# Mutating an antibody Fv against a DUF503 protein

A tyrosine on a loop marks the site studied here, on the DUF503 domain-containing protein of Proteiniclasticum sediminis. The site also takes in two helical stretches and a loop bearing an aspartate. Every structure and binding outcome below was predicted by computation, and none was measured.

Target sequence: MIYAGVARIGLRAAYVRSLKEKRSIVLSLKTKVQHQFKVAVAEVEDLNQHQSIVVAVAAVSNERQRVEETLHHILDYIQDNFDVEIVREEINIEQF

Starting antibody Fv: VH: QVQLVQSGAEVKKPGASVKVSCKASGYNFDINIMHWVRQAPGQGLEWIGKIIIRNDKTHFNQKFEDRATLTVDRSTSTVYMELSSLRSEDTAVYYCAKDLYDYMEYWGQGTTVTVSS VL: DIQMTQSPSSLSASVGDRVTITCRTSGNVYGLLAWYQQKPGKAPKLLIYNADDLEDAVPSRFSGSGSGTDYTLTISSLQPEDFATYYCQHNDGSTVTFGGGTKVEIK

Backbone model:
């Protein structure tokens, strides 16, 4: 069984003053999440919005519950380590 | 604009505790991560820990985990660092610093803590 | 935890010299590395973030480079105000680590 999950995560960083500053946060978040959880991460929406960050995270496993746990652990990690507000989380897990 | 103003110098005996304040102004305090860093005389920088103001989550350098406490008073925009069971090795200048994208852009003026018998 | 090793621990240089300071990390930090300048009796000042991005109002004679585990701060033409101690720093999300420092002194 192959289960793949994608989380679309919306973040608000109200203190950010420019796209350059946003890119720094996005680089840090992507790198740390990829390294810590061994998942794919990409910025996918609001690319021209300096206070809004939308990233997609993709995880795979042979168990649906492990995909779900990984995605929720990533949300917890972001909330615990970054000064951002999670304003949207959309999780979809499919069997392939 | 952004200012971090720390409390004055402290002289303590071994075994005592010290509580250093850091009052912030010039930005939205509720959206902030505050770090604490110390520097012993003639030594390098040593990170103590951080607090995320929005949710009171803390992370500590393992070395300080059992002795350091970070708290916040949102009504006065002030962060406190308390270090207990002081030893002579804790003699240092203690800095608060405001996080900016994983880095410390603004620093307090430093608070000298001297631990001597 | 990532260990940060700066070299040299100190150096002597003249005004106008090109100065290079290195920071080696025990594991890949993926360019998430900063450089700070500290003068005696003062708080550190952020110079470079994300390995090669200059903080606002930092003179263009400062530059950062590197990737993986090897990072470099360069001062292209040393000025009198640049005699200070320099630190590298990494933040892994939960833990912050500083290098041991590099003192730049007048020759």
């Amino acid at each position: 069984m192959i289960y793949a999950g994608v989380a679309r995560i919306g973040l608000r960083a109200a203190y950010v003053r420019s796209l350059k500053e946003k890119r720094s946060i996005v680089l840090s978040l992507k790198t740390k999440v990829q390294h810590q959880f061994k998942v794919a991460v990409a910025e996918v929406e609001d690319l021209n919005q300096h206070q809004s960050i939308v990233v997609a995270v993709a995880a795979v496993s042979n168990e649906r519950q492990r995909v779900e746990e990984t995605l929720h652990h990533i949300l917890d990690y972001i909330q615990d380590n970054f000064d951002v507000e999670i304003v949207r989380e959309e999780i979809n897990i499919e069997q392939f | 604009q952004v200012q971090l103003v720390q409390s004055g110098a402290e002289v303590k005996k071994p075994g005592a505790s010290v509580k250093v304040s850091c009052k912030a102004s010039g930005y939205n305090f509720d959206i902030n991560i505050m770090h604490w860093v110390r520097q012993a005389p003639g030594q390098g920088l040593e990170w103590i820990g951080k607090i995320i103001i929005r949710n009171d989550k803390t992370h500590f350098n393992q070395k300080f985990e059992d002795r350091a406490t970070l708290t916040v008073d949102r009504s006065t925009s002030t962060v406190y660092m308390e270090l207990s069971s002081l030893r002579s090795e804790d003699t240092a200048v203690y800095y608060c610093a405001k996080d900016l994208y994983d880095y410390m852009e603004y620093w307090g003026q430093g608070t000298t803590v001297t631990v001597s018998s | 935890d990532i260990q940060m090793t700066q070299s040299p621990s100190s150096l002597s240089a003249s005004v106008g010299d090109r100065v290079t300071i290195t920071c080696r990390t025990s594991g890949n930090v993926y360019g998430l590395l900063a450089w700070y300048q500290q003068k005696p009796g003062k708080a550190p000042k952020l110079l470079i973030y994300n390995a090669d991005d200059l903080e606002d109002a930092v003179p263009s004679r400062f530059s950062g480079s590197g990737s993986g585990t090897d990072y470099t701060l360069t001062i292209s033409s040393l000025q009198p105000e640049d005699f200070a101690t320099y630190y590298c720093q990494h933040n892994d999300g939960s833990t912050v680590t500083f290098g041991g420092g590099t003192k730049v002194e007048i020759k």

Residues are numbered sequentially along each chain, not by an antibody scheme. Each step mutated the reference, meaning the best design so far, and only mutations predicted to improve on it were carried forward.

Step 1. Light-chain Tyr49Ser/Asn91Tyr changed a framework tyrosine that grazed target Lys20 and Ser24, and a CDR-L3 asparagine whose backbone hydrogen-bonded to target Lys32. This variant's predicted binding was much weaker than that of the reference. No reliable complex emerged, so the loss could not be traced to either mutation.

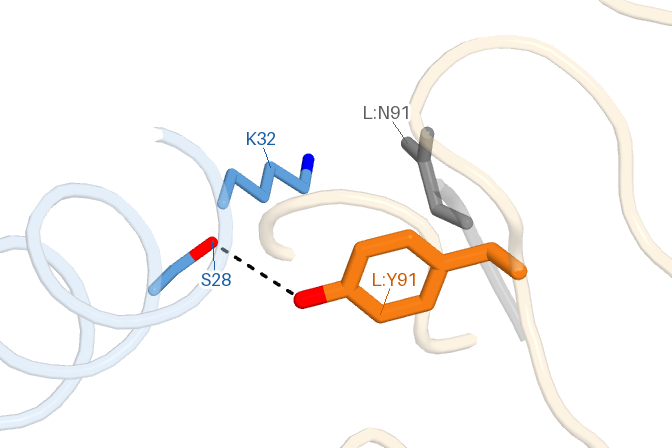
Light-chain Asn91Tyr beside target Ser28 and Lys32, with the old side chain gray, the new one orange and the target's residues blue. Only one of the repeated predictions is pictured each time, with dashes for its possible hydrogen bonds; the description keeps to bonds found in a majority of the models.

Step 2. Light-chain Gly93Val added a branched side chain in CDR-L3, where glycine had only brushed target Lys32, Tyr77 and Asn81. In this variant, the modelled interaction was greatly weakened. The Fv could not be placed with confidence; valine may have crowded the site or resisted a backbone shape open to glycine.

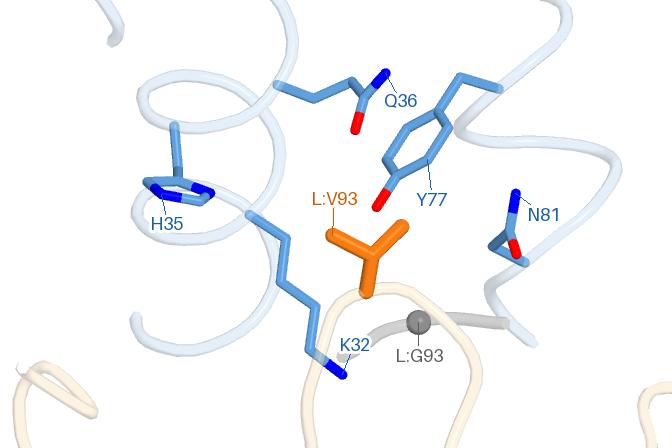
Light-chain Gly93Val with target Lys32, His35, Gln36, Tyr77 and Asn81.

Step 3. Light-chain Asp92Leu/Ser94Phe made two CDR-L3 positions hydrophobic. The aspartate had lightly touched target Lys32 and Tyr77, and the serine target Asn81. The predicted effect on binding, judged against the reference, was neutral, and the pair was not kept. Leucine lay against target His35, and phenylalanine against target Gln36, Tyr77 and Asn81. Losses elsewhere, including the salt bridge from heavy-chain Arg54 to target Asp83, perhaps cancelled this new packing.

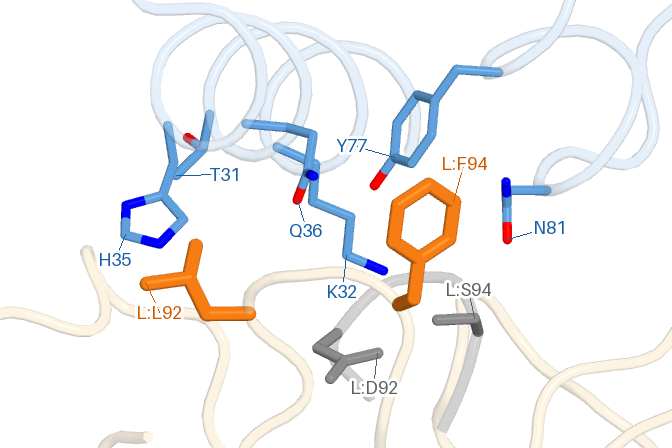
Light-chain Asp92Leu/Ser94Phe with target His35, Gln36, Tyr77 and Asn81.

Step 4. Light-chain Leu32Val shortened a CDR-L1 side chain that rested on the target helix at Leu27, Ser28, Thr31 and Lys32. The variant's computed binding was far weaker than the reference's. There was no dependable structure to inspect, but valine plausibly lacked the reach to cover these neighbouring helical turns.

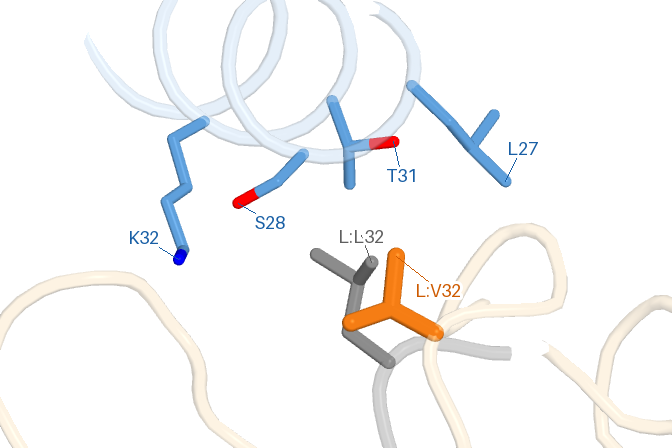
Light-chain Leu32Val with target Leu27, Ser28, Thr31 and Lys32.

Step 5. Heavy-chain Asp102Arg reversed the charge of a CDR-H3 residue that hydrogen-bonded to target Ser28 and formed a salt bridge with target Lys32. The predicted interaction was severely weakened, and the binding orientation became uncertain. A long, positive side chain would be expected to repel the lysine that aspartate had attracted.

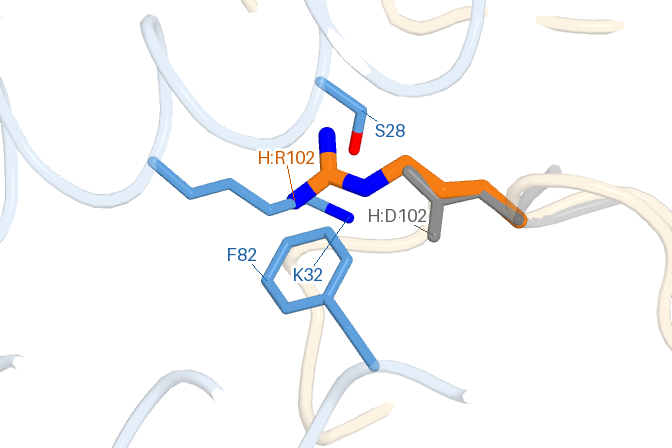
Heavy-chain Asp102Arg, laid onto the earlier design's pose, with target Ser28, Lys32 and Phe82.

Step 6. Heavy-chain Tyr101His put a smaller ring in CDR-H3, where tyrosine had packed against target Tyr15, Glu21, Ser24 and Ile25 and hydrogen-bonded to Glu21. The effect on predicted binding was an improvement, and the variant became the reference. Histidine left target Tyr15, kept the other packing and hydrogen-bonded to target Ser24 instead. Heavy-chain Asp102 now packed against target Ser28, and light-chain Tyr49 against target Ser24, suggesting that the compact polar ring let the Fv settle closer to the helix.

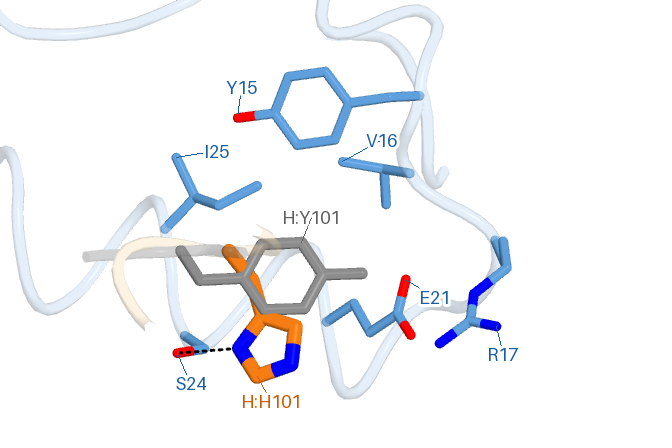
Heavy-chain Tyr101His with target Tyr15, Glu21, Ser24 and Ile25.

Step 7. Light-chain Gly93Tyr placed an aromatic ring at the glycine bordering target Lys32, Tyr77 and Asn81. This variant was predicted to bind more weakly than the reference. The ring met target Gln36 and Tyr77, but backbone hydrogen bonds from light-chain Asp92 to target Tyr77 and from light-chain Leu54 to target Lys20 disappeared. Making room for the ring probably shifted the interface.

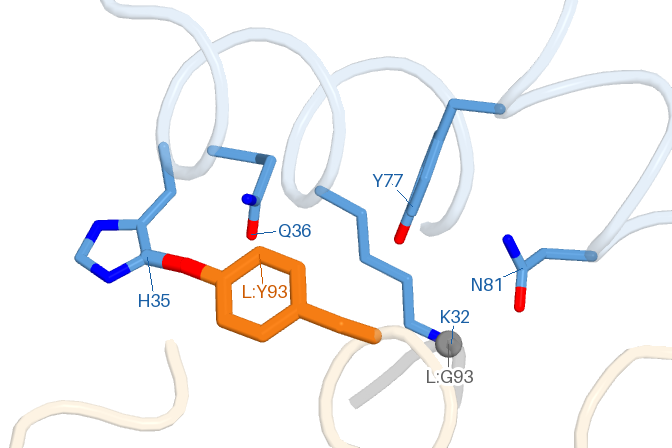
Light-chain Gly93Tyr with target Lys32, Gln36, Tyr77 and Asn81.

Step 8. Heavy-chain Arg54Lys retained the charge of a CDR-H2 residue that hydrogen-bonded to the backbone of target Val84. In this variant, the computed interaction was weakened. Lysine only skimmed target Gln79, Val84 and Glu85 and did not make the bond, so positive charge alone was apparently insufficient.

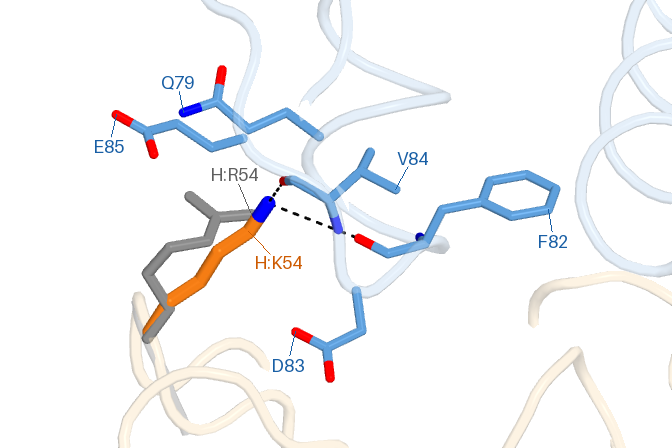
Heavy-chain Arg54Lys with target Gln79, Asp83, Val84 and Glu85.

Step 9. Heavy-chain Arg54Leu exchanged the same partner of target Val84 for a hydrophobic residue. The predicted effect, judged against the reference, was a reduction in binding. Leucine made only glancing contact with target Val84 and Glu85. Together with the lysine result, this suggested that the position benefited from arginine's long reach and hydrogen-bonding guanidinium group.

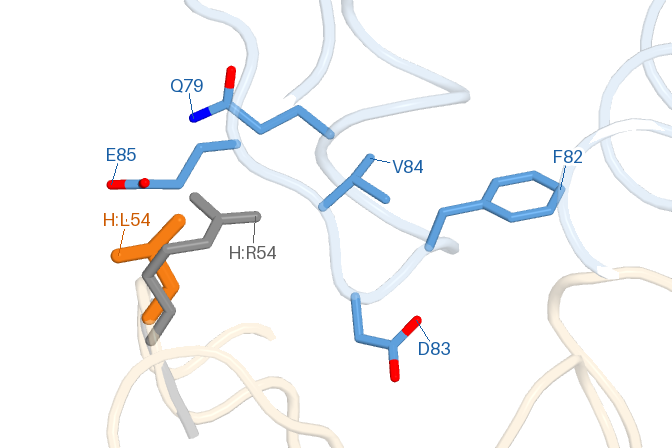
Heavy-chain Arg54Leu with target Gln79, Asp83, Val84 and Glu85.

Step 10. Light-chain Leu32Tyr/Leu54Asp enlarged the leucine lying on target Leu27, Ser28, Thr31 and Lys32, and charged a CDR-L2 position whose backbone hydrogen-bonded to target Lys20. The variant's modelled binding was much weaker than that of the reference, with no trustworthy arrangement of the complex. Given step 4, a narrow size preference at light-chain position 32 was plausible, although the aspartate could also have been responsible.

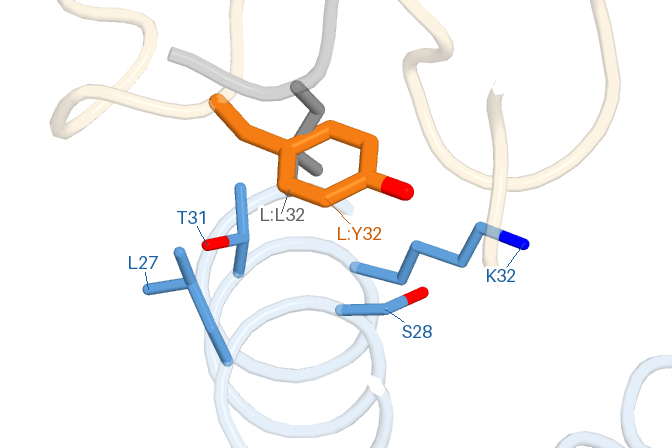
Light-chain Leu32Tyr with target Leu27, Ser28, Thr31 and Lys32.

Step 11. Heavy-chain Ile33Ser/Ile52Leu altered a CDR-H1 residue packed against target Phe82 and Asp83, and a CDR-H2 residue packed against target Asp80 and Asn81. The predicted interaction was strengthened, and both mutations entered the reference. Serine hydrogen-bonded to target Asp83 through both backbone and side chain, while leucine stayed against target Asn81. Heavy-chain Asn55 also gained a hydrogen bond to the backbone of target Gln79. A hydroxyl probably suited the carboxylate better than a hydrocarbon had, though the contributions of the two mutations were not separated.

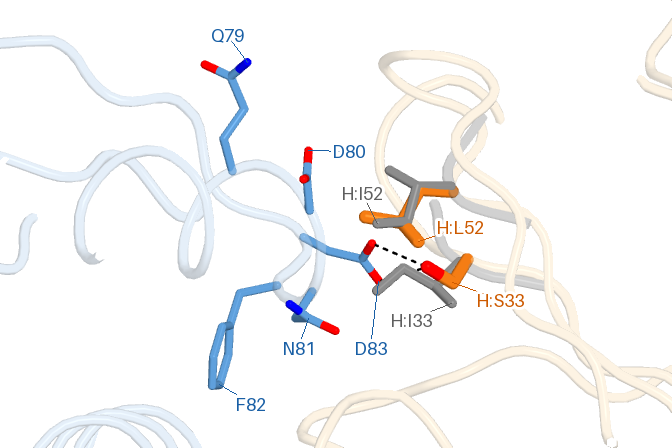
Heavy-chain Ile33Ser/Ile52Leu with target Gln79, Asp80, Asn81, Phe82 and Asp83.

Step 12. Heavy-chain Leu100Tyr/light-chain Gly93Asn changed a CDR-H3 leucine resting on target Tyr15 and the glycine near target Lys32, Tyr77 and Asn81. The computed effect on binding was neutral, so the reference stood. Tyrosine kept target Tyr15 and added a hydrogen bond to target Glu21, while asparagine bonded to target Lys32 and the backbone of target Asn81. These bonds may only have repaid the cost of removing water from polar groups. Asparagine adopts glycine-like backbone shapes more readily than valine or tyrosine, which might explain its tolerance in this pair.

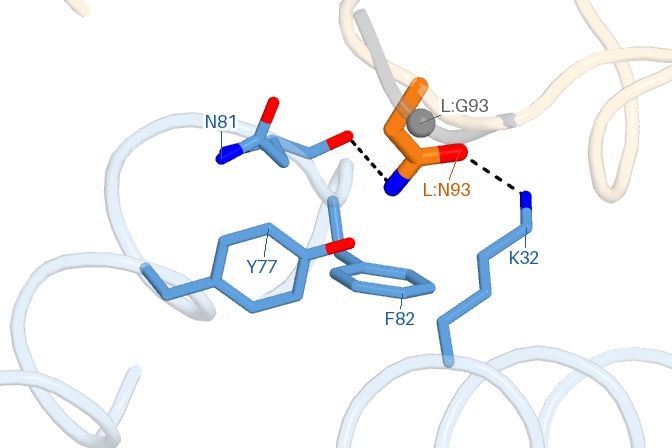
Light-chain Gly93Asn with target Lys32, Tyr77, Asn81 and Phe82.

Step 13. Heavy-chain Ser33Ile/His101Tyr restored two starting residues, replacing the serine bonded to target Asp83 and the histidine bonded to target Ser24. This variant's predicted binding was far weaker than the reference's. Isoleucine merely packed against target Asp83, and tyrosine returned its hydrogen bond to target Glu21. Heavy-chain Asn32 and Leu100 both lost their packing with target Tyr15. The result agreed with steps 6 and 11, suggesting that smaller polar residues fitted these positions better.

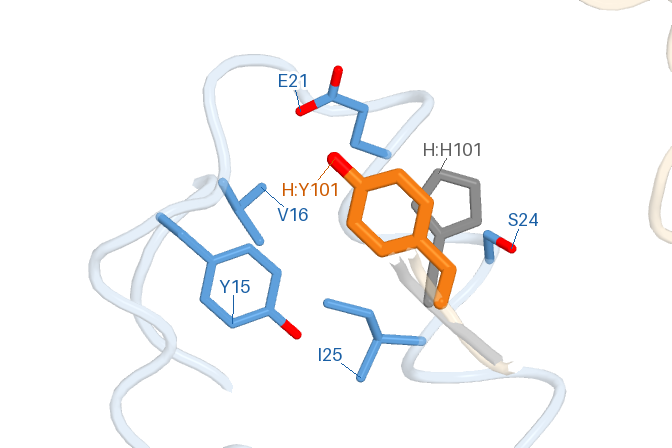
Heavy-chain His101Tyr with target Tyr15, Glu21, Ser24 and Ile25.

Step 14. Heavy-chain Asp102Tyr/light-chain Leu32Val changed two residues that converged on target Ser28 and Lys32, the first by polar bonds and the second by packing. The modelled interaction was sharply weakened, and no convincing complex formed. Valine alone had produced a large loss in step 4, so little could be concluded about the tyrosine.

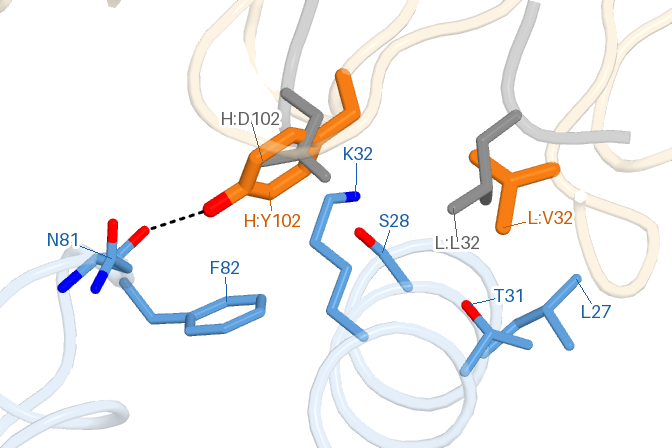
Heavy-chain Asp102Tyr/light-chain Leu32Val with target Leu27, Ser28, Thr31 and Lys32.

Step 15. Heavy-chain Asp102Ser/light-chain Tyr49Thr replaced the aspartate bonded to target Ser28 and Lys32, and the framework tyrosine at the fringe of target Lys20 and Ser24. The effect on predicted binding was a large reduction. Serine scarcely reached the aspartate's partners, threonine made no consistent contact, and heavy-chain His101 lost its hydrogen bond to target Ser24. Loss of the salt bridge was a likely cause, in line with step 5, but the framework mutation may have contributed.

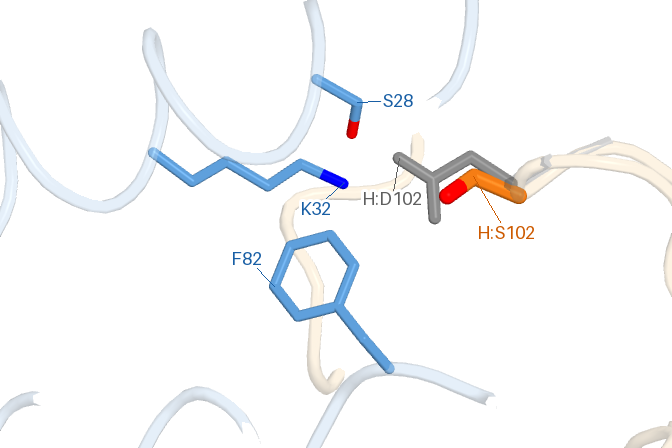
Heavy-chain Asp102Ser with target Ser28, Lys32 and Phe82.

Step 16. Heavy-chain Ile31Tyr/Asp99Glu enlarged a CDR-H1 residue lying against target Ala14 and Tyr15, and lengthened a CDR-H3 acid close to the like charge of target Asp83. The variant's computed binding was stronger than that of the reference, which it replaced. Tyrosine touched the same loop residues, glutamate remained near target Asp83, and heavy-chain Leu52 gained packing with target Asp80. These modest differences did not clearly explain the gain or assign it to either mutation.

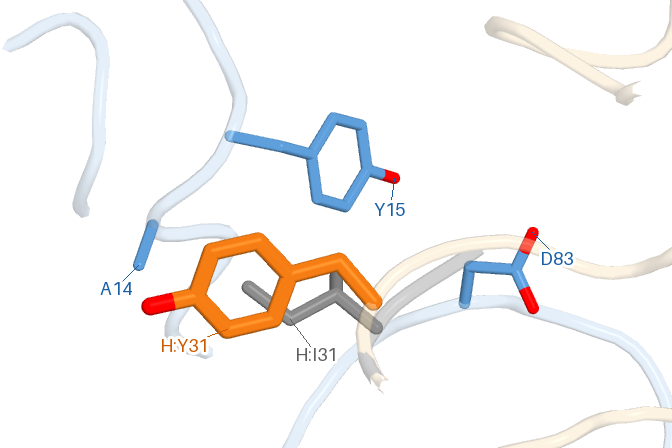
Heavy-chain Ile31Tyr with target Ala14, Tyr15 and Asp83.

Step 17. Light-chain Tyr30Phe removed the hydroxyl from a CDR-L1 ring set against target Thr31 and His35. The predicted interaction was preserved, and the reference kept its tyrosine. Phenylalanine made the same contacts, implying that the hydroxyl contributed little.

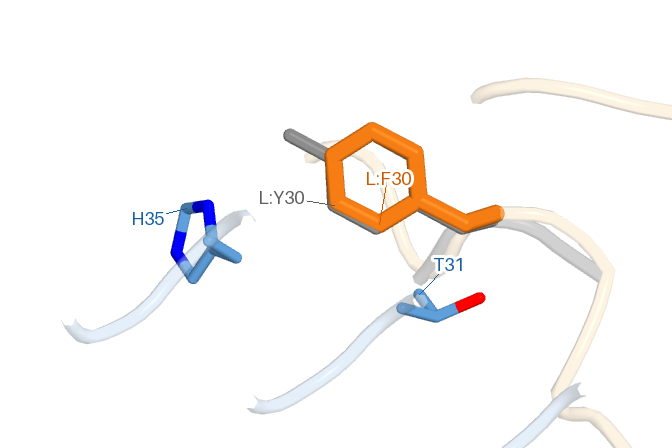
Light-chain Tyr30Phe with target Thr31 and His35.

Step 18. Heavy-chain Tyr31Phe/Ser33Asp took the hydroxyl from the ring on target Ala14 and Tyr15, and put an acid in place of the serine bonded to target Asp83. The predicted effect, judged against the reference, was a steep reduction in binding. Phenylalanine kept the loop contacts. Aspartate retained the backbone hydrogen bond but lost the side-chain one, and heavy-chain Leu52 came away from target Asp80 and Asn81. Repulsion between the new aspartate and target Asp83 was the likelier cause, although neither mutation was tested alone.

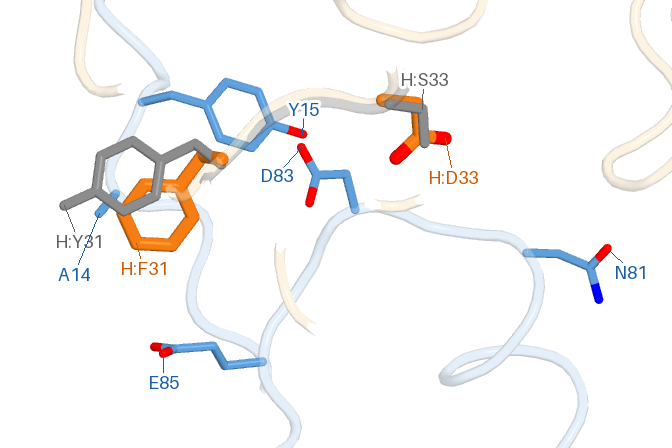
Heavy-chain Tyr31Phe/Ser33Asp with target Ala14, Tyr15, Asn81 and Asp83.

The best design was the variant from step 16, which was predicted to bind far better than the starting Fv and had a confidently modelled interface. It carried heavy-chain Ile31Tyr/Ile33Ser/Ile52Leu/Asp99Glu/Tyr101His and an unchanged light chain.

Final sequence: VH: QVQLVQSGAEVKKPGASVKVSCKASGYNFDYNSMHWVRQAPGQGLEWIGKILIRNDKTHFNQKFEDRATLTVDRSTSTVYMELSSLRSEDTAVYYCAKELHDYMEYWGQGTTVTVSS VL: DIQMTQSPSSLSASVGDRVTITCRTSGNVYGLLAWYQQKPGKAPKLLIYNADDLEDAVPSRFSGSGSGTDYTLTISSLQPEDFATYYCQHNDGSTVTFGGGTKVEIK

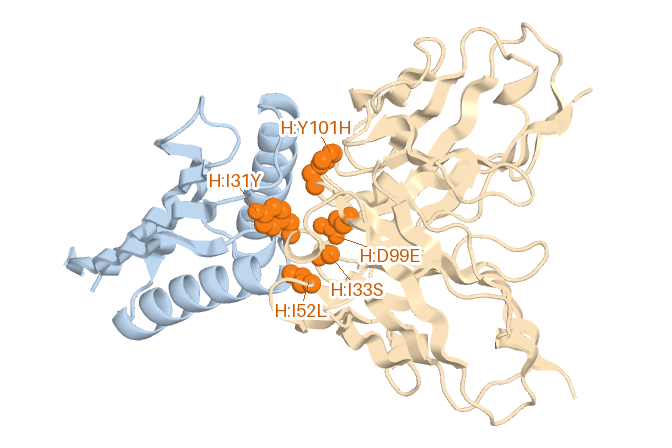
The whole final complex, with the target pale blue, the binder pale orange and the side chains that differ from the start as orange spheres.

Along the target helix bearing Ser24, Ser28 and Lys32, the predictions favored a compact hydrogen-bonding ring at heavy-chain His101, a negative charge at heavy-chain Asp102 and a medium-sized hydrophobic side chain at light-chain Leu32. Either tyrosine or phenylalanine served at light-chain position 30. Around target Asp83 and Val84, they favored hydrogen-bond donors: the long heavy-chain Arg54, and the small, neutral heavy-chain Ser33, which arrived together with Leu52. Heavy-chain Tyr31, against the target's Tyr15 loop, was favored in combination with heavy-chain Glu99.

The predictions argued against removing the acid facing target Lys32, resizing light-chain Leu32, replacing heavy-chain Arg54 with lysine or leucine, and putting valine or tyrosine at light-chain position 93. On the evidence of paired mutations only, they also disfavored an acidic or hydrophobic residue at heavy-chain position 33 and a small one at light-chain position 49. Extra contacts from CDR-L3 brought no predicted gain, whereas the favored variants all refitted heavy-chain positions already at the interface.